# Tuning a minibinder against a phage gp6-like connector protein

The target is the phage gp6-like head-tail connector protein from Clostridia.

Target sequence: MAYATYDFYQESFGGNAISQADFDRFAKRASEYLDLVTHGRAAFYWDDEDLVKKACCAVAEAIKINEEGGGVVAESVGKITRNYAAGITNTPNEEERLSIAVCRYLLPTGLLYLGV

Starting binder: SRPRLEALANSLVERIMAIIENAGNESPKDVQERVFAAIEETLALVSEEDREEYYRIFGELAGEAAEAFRRYVRRMRNR

In silico complex, binder last:
């Protein structure tokens, strides 16, 4: 299950980058990422649960951008031929995009494990 | 193995349900802190290489407990 519904995405988050048909699959992947980085604690955050829902929406959009632009954007920066057979994990830029999305909404919650 | 990770995740869910059911009139913040402590205690029993699979299993099983927690928060706000 995902932390955010399409209705929340459209009405409260104000998102328009993900179609209704695709939202559930990106939101599920985003929710799995949130559980990984919060150790599963996001589901039990009491205070402003909209922060968790917004983080889910933001990470879902970041995942979609990574999926669609990873080959195209990287190609425009010098004709990079990614070695997809040897390196199918996120690039540093892709990982940074996910981190920015998470931090935008979850940094004030205390759910993130930061070394500062 | 997966059966071991499922047993750990189920045990954690049962602990969380008990925390919520026995909360009485504790603040939602205090209940959350007890839930977080249980989560971290159980994580200490999971190897680093098993963490990603463990969180996927926990996410599949935690839905009822998360809903119970949201009901508790809603009830305390309307008290």
């Amino acid at each position: 299950m995902a932390y955010a519904t399409y209705d929340f995405y459209q009405e409260s988050f104000g998102g328009n980058a993900i179609s209704q048909a695709d939202f559930d699959r990106f939101a599920k992947r985003a929710s799995e990422y949130l559980d990984l980085v919060t150790h599963g604690r996001a589901a039990f955050y009491w205070d402003d649960e909209d922060l968790v829902k917004k983080a889910c929406c933001a990470v879902a959009e970041a995942i979609k951008i990574n999926e669609e632009g990873g080959g195209v954007v990287a190609e425009s920066v010098g004709k990079i031929t990614r070695n997809y057979a040897a390196g199918i994990t996120n690039t540093p830029n892709e990982e940074e995009r996910l981190s920015i999305a998470v931090c935008r909404y979850l940094l004030p919650t205390g759910l993130l494990y930061l070394g500062v | 193995s997966r059966p071991r990770l499922e047993a750990l995740a189920n045990s954690l869910v049962e602990r969380i349900m008990a925390i919520i059911e026995n909360a009485g009139n504790e603040s939602p913040k205090d209940v959350q802190e007890r839930v977080f402590a249980a989560i971290e205690e159980t994580l200490a029993l999971v190897s680093e290489e098993d963490r990603e699979e463990y969180y996927r299993i926990f996410g599949e099983l935690a839905g009822e407990a998360a809903e119970a927690f949201r009901r508790y928060v809603r009830r305390m706000r309307n008290r």

All structures and binding changes here are computational predictions, not measurements.

## Around target F44 and W46

R77K, in helix 3, likely makes a poorer binder than the starting design. Binder R77 hydrogen-bonds to the backbone of target W46 and D47, whereas lysine forms a salt bridge with target D48. Since the charge is preserved, the loss suggests that arginine's reach and its flat, hydrogen-donating guanidinium group matter here. The starting design remains the current lead.

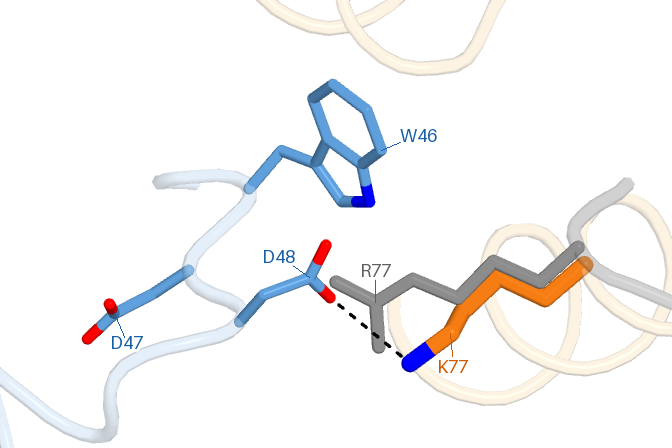
R77K, with the old side chain in gray, the new one in orange and target W46, D47 and D48 in blue. Only one of the repeated predictions is pictured each time, with dashes for its possible hydrogen bonds; some don't hold up in repeat predictions, and the text doesn't count them.

All told, the V35I variant is predicted to bind more strongly. Valine and isoleucine both rest against target F44 from helix 2, and in the variant binder A66 also meets target A43. The extra carbon plausibly fills the space beside the aromatic ring more snugly. This design becomes the current lead.

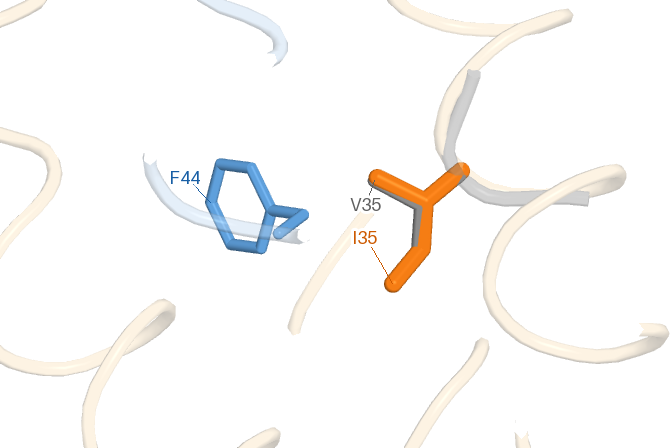
V35I beside target F44.

Next comes R77M, whose modelled binding is far weaker than the current lead's. In the lead, arginine hydrogen-bonds to the backbone of target W46 and forms a salt bridge with target D47. Methionine only grazes W46, and binder R56 loses target E32, although binder V73 gains contact with W46. As with lysine, a long side chain alone seems insufficient, and R77 stays.

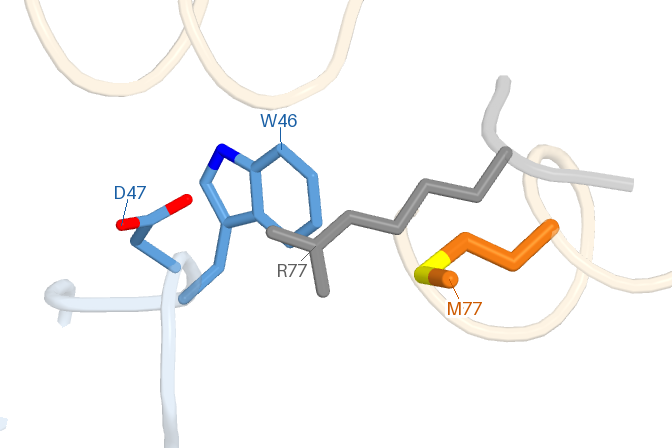
R77M near target W46 and D47.

The F36L variant, set against the current lead, is predicted to be a far weaker binder. From helix 2, F36 lies against target R41, F44 and L111, while leucine reaches only R41. Among other shifts, binder Q32 stops packing against target W46. Leucine is hydrophobic too, but it probably lacks the breadth to span this patch, so F36 is kept.

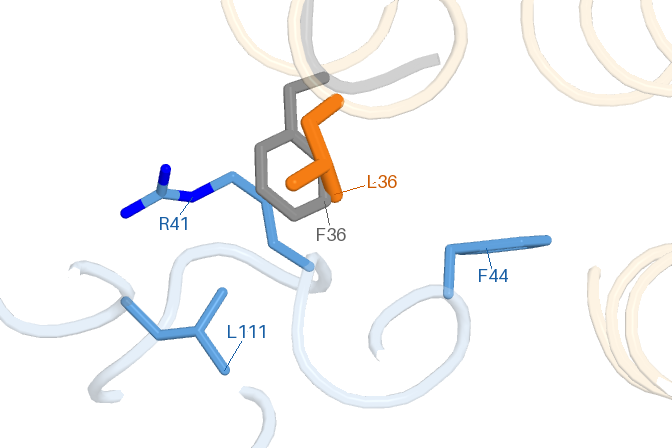
F36L with target R41, F44 and L111.

A62S+R79Q is worth a look, because it is expected to improve binding. Binder position 62, in helix 3, just brushes target F44 as either alanine or serine. Position 79, at the binder's tail, has no lasting target contact before or after. The contacts do not explain the gain, and neither mutation can be credited alone. Both pass into the current lead.

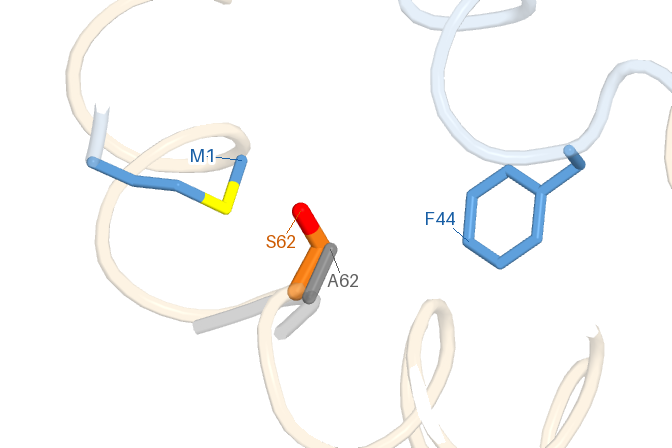
A62S with target M1 and F44.

K29F is likely neutral for binding, relative to the current lead. Either side chain leans on target W46 from helix 2. Lysine's hydrocarbon stem may already supply what a ring would offer there, and the lead keeps K29.

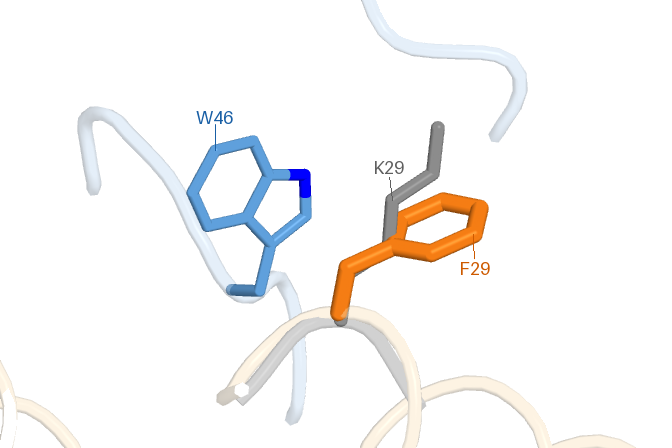
K29F beside target W46.

## Along binder helix 2

I39H likely gives a far poorer binder than the current lead. Isoleucine sits against target R41. Histidine keeps that contact, adds target G40 and hydrogen-bonds to the backbone of target H39. However, binder F36 loses target F44, and binder E40 loses its hydrogen bonds to target H39 and Y113. The polar ring appears to gain contacts at its neighbors' expense, and I39 stays.

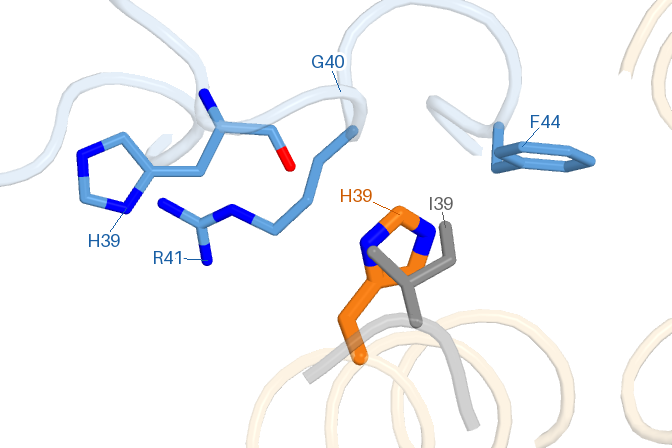
Binder mutation I39H among target H39, G40, R41 and F44.

Overall, the P28T variant is computed to bind more weakly, and it is set aside. Proline and threonine both touch target W46, so the contacts offer no explanation. One possibility is that proline's rigid ring helps shape the beginning of helix 2.

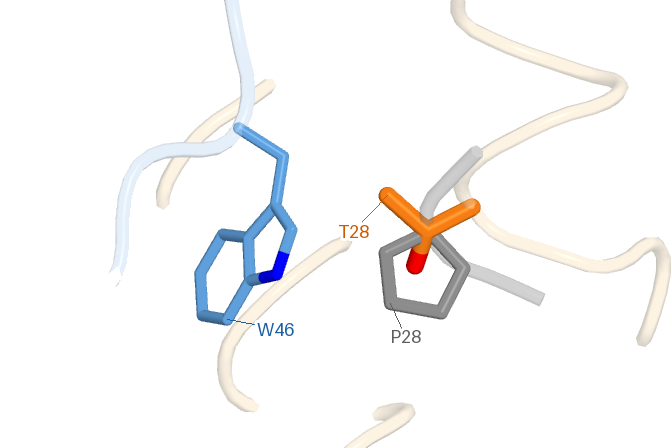
P28T next to target W46.

For E40Y, predicted binding is on par with that of the current lead. Glutamate hydrogen-bonds to target H39 and Y113 and forms a salt bridge with target R41. Tyrosine gives up this network, and instead lies against R41 and hydrogen-bonds to it. The exchange seems roughly even, and the lead retains E40.

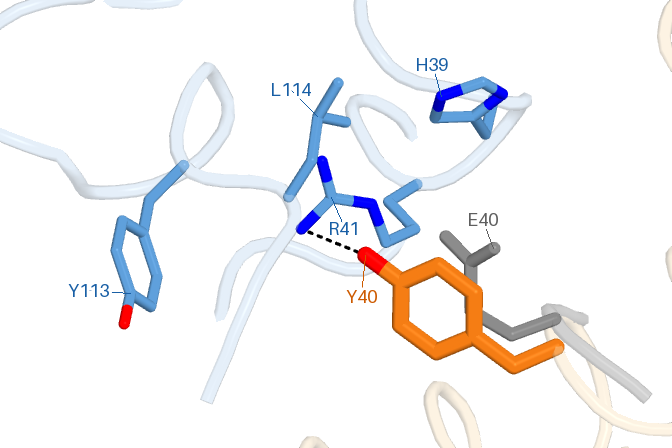
E40Y with target H39, R41, Y113 and L114.

Compared with the current lead, the F36N variant is a weaker binder in the model. Like leucine, asparagine keeps target R41 but loses target F44 and L111. Binder E40 also loses its salt bridge to R41. A polar and a nonpolar replacement now share the same gap, which points to the ring's size and shape as the useful features. F36 remains.

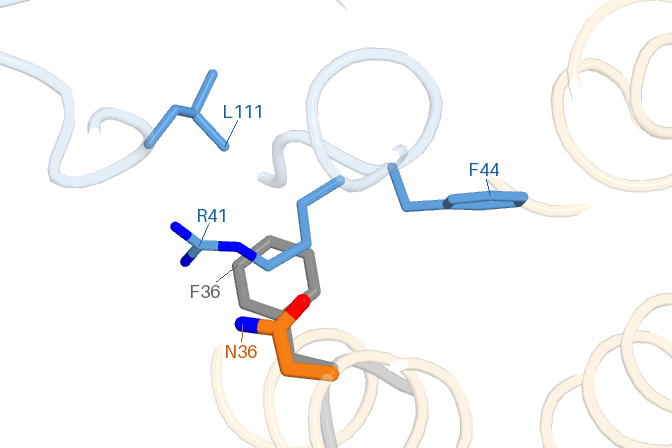
F36N with target R41, F44 and L111.

## Around target L36, H39 and A43

Y55L merits attention because it is predicted to improve binding. From helix 3, tyrosine contacts target D35, L36 and H39. Leucine keeps L36 and H39, while binder E40 gains packing against target H39 and binder E52 against target L36. A more compact hydrophobic side chain may let its neighbors settle closer. This design becomes the current lead.

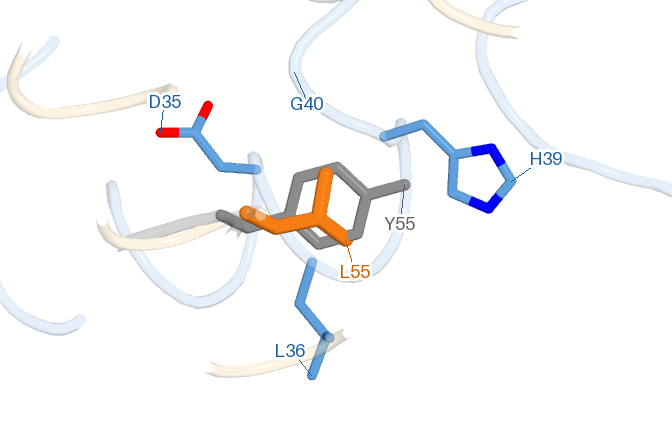
Y55L near target D35, L36, H39 and G40.

I39W+R56H is likely very detrimental to binding, relative to the current lead. In the lead, binder I39 touches target H39, R41 and F44. Tryptophan trades F44 for target L114 and hydrogen-bonds to the backbone of target H39, while binder E40 loses its hold on that histidine and its salt bridge to R41. In helix 3, binder H56 drops the contact that R56 makes with target E32.

The disturbance of E40 echoes I39H and suggests crowding by a ring, though the effects of the two mutations cannot be separated. Neither is carried forward.

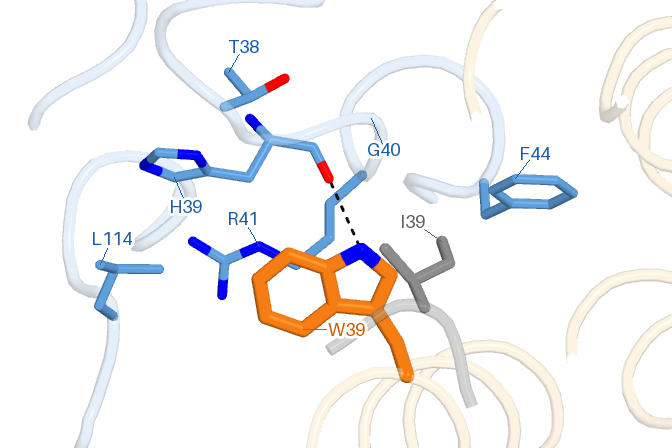
I39W among target T38, H39, G40, R41, F44 and L114.

With R70F, the binder is likely on par with the current lead. This helix 3 arginine only skims target A43 and E49, whereas phenylalanine settles against A43. Covering so small a side chain apparently adds little, and R70 stays.

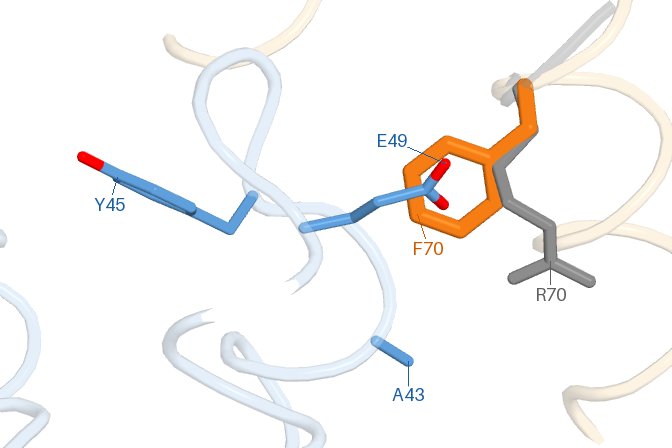
R70F near target A43, Y45 and E49.

F36L, now made on the lead carrying A62S, R79Q and Y55L, is again predicted to bind far more weakly. Leucine once more holds target R41 and loses target F44 and L111. Binder I39 and E40 also lose target H39. Binder Q32 picks up target F44 and Y45, and binder F69 reaches Y45, but these additions do not seem to replace the ring. The lead is unchanged.

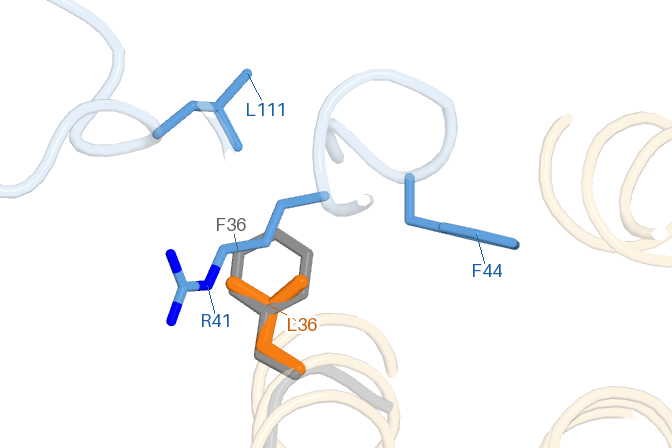
F36L beside target R41, F44 and L111.

## The beginning of binder helix 3

For the E52A variant, computed binding is about equal to the current lead's. Glutamate rests on target L36, which alanine scarcely reaches, and binder I39 loses its contact with target H39. These contacts appear to contribute little on balance. The lead keeps E52.

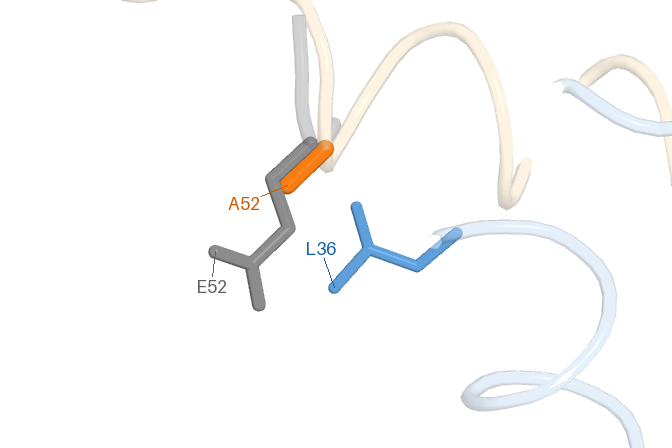
E52A beside target L36.

The R51Y variant, set against the current lead, is predicted to be an equivalent binder. Arginine hydrogen-bonds to target H39, while tyrosine finds no stable partner on the target. Binder I39 also loses target H39, and binder E52 loses target L36. The hydrogen bond may be worth little because water can replace it. The mutation is not adopted.

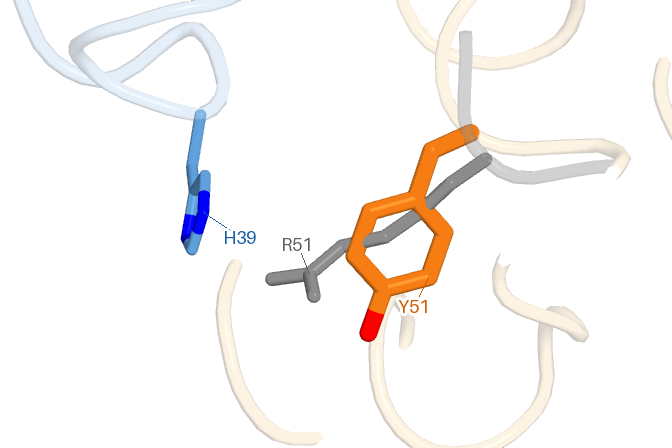
R51Y near target H39.

R51E is instructive because it reverses a charge yet leaves predicted binding about the same. Glutamate makes only glancing contact with target H39, and binder E40 loses its hydrogen bond to target Y113, while binder R56 gains a salt bridge with target E32. Together with R51Y, this suggests a tolerant position. R51 stays.

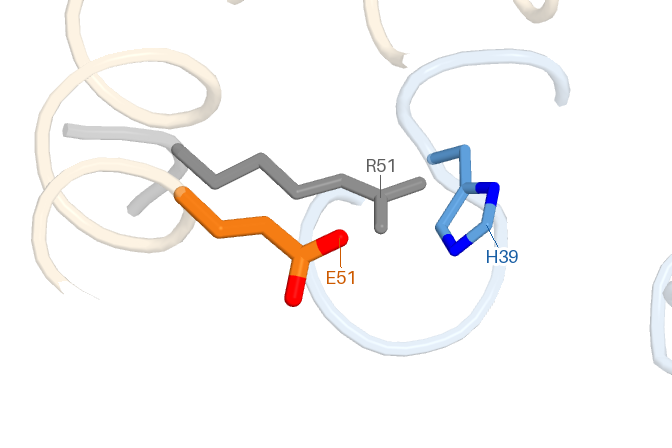
R51E near target H39.

## The whole interface

The best design overall carries V35I+Y55L+A62S+R79Q. It is predicted to bind far better than the starting design, and its interface is modelled with confidence.

Final binder: SRPRLEALANSLVERIMAIIENAGNESPKDVQERIFAAIEETLALVSEEDREEYLRIFGELSGEAAEAFRRYVRRMRNQ

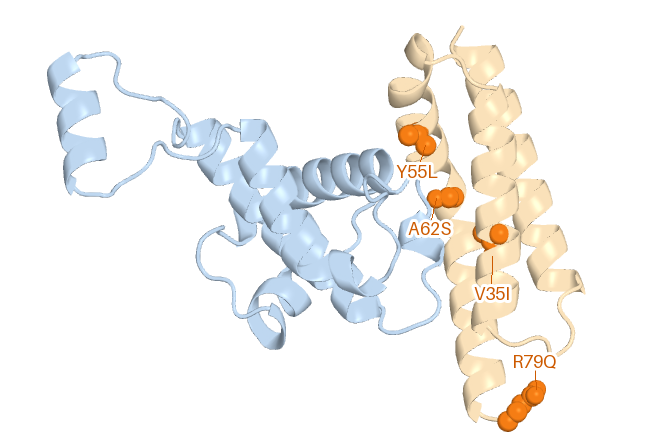
The final complex, with the target in pale blue, the binder in pale orange and the side chains that differ from the start as orange spheres.

The predictions favor a binder that surrounds target F44 and its neighbors with well-fitted hydrophobic side chains. That means an aromatic ring at binder position 36, isoleucine over valine at 35, and isoleucine at 39. Against target L36 and H39, they prefer leucine to tyrosine at binder position 55. Around target W46, they favor binder P28 and an arginine at 77 that can hydrogen-bond to the target's backbone. Binder S62 and Q79 are supported only as a pair.

Binder positions 29, 40, 51, 52 and 70 accept the replacements tried with little predicted change. The changes to avoid, by these predictions, are shrinking F36, replacing P28 with threonine, exchanging R77 even for lysine, and putting a ring at binder position 39, where a new hydrogen bond comes with lost contacts nearby.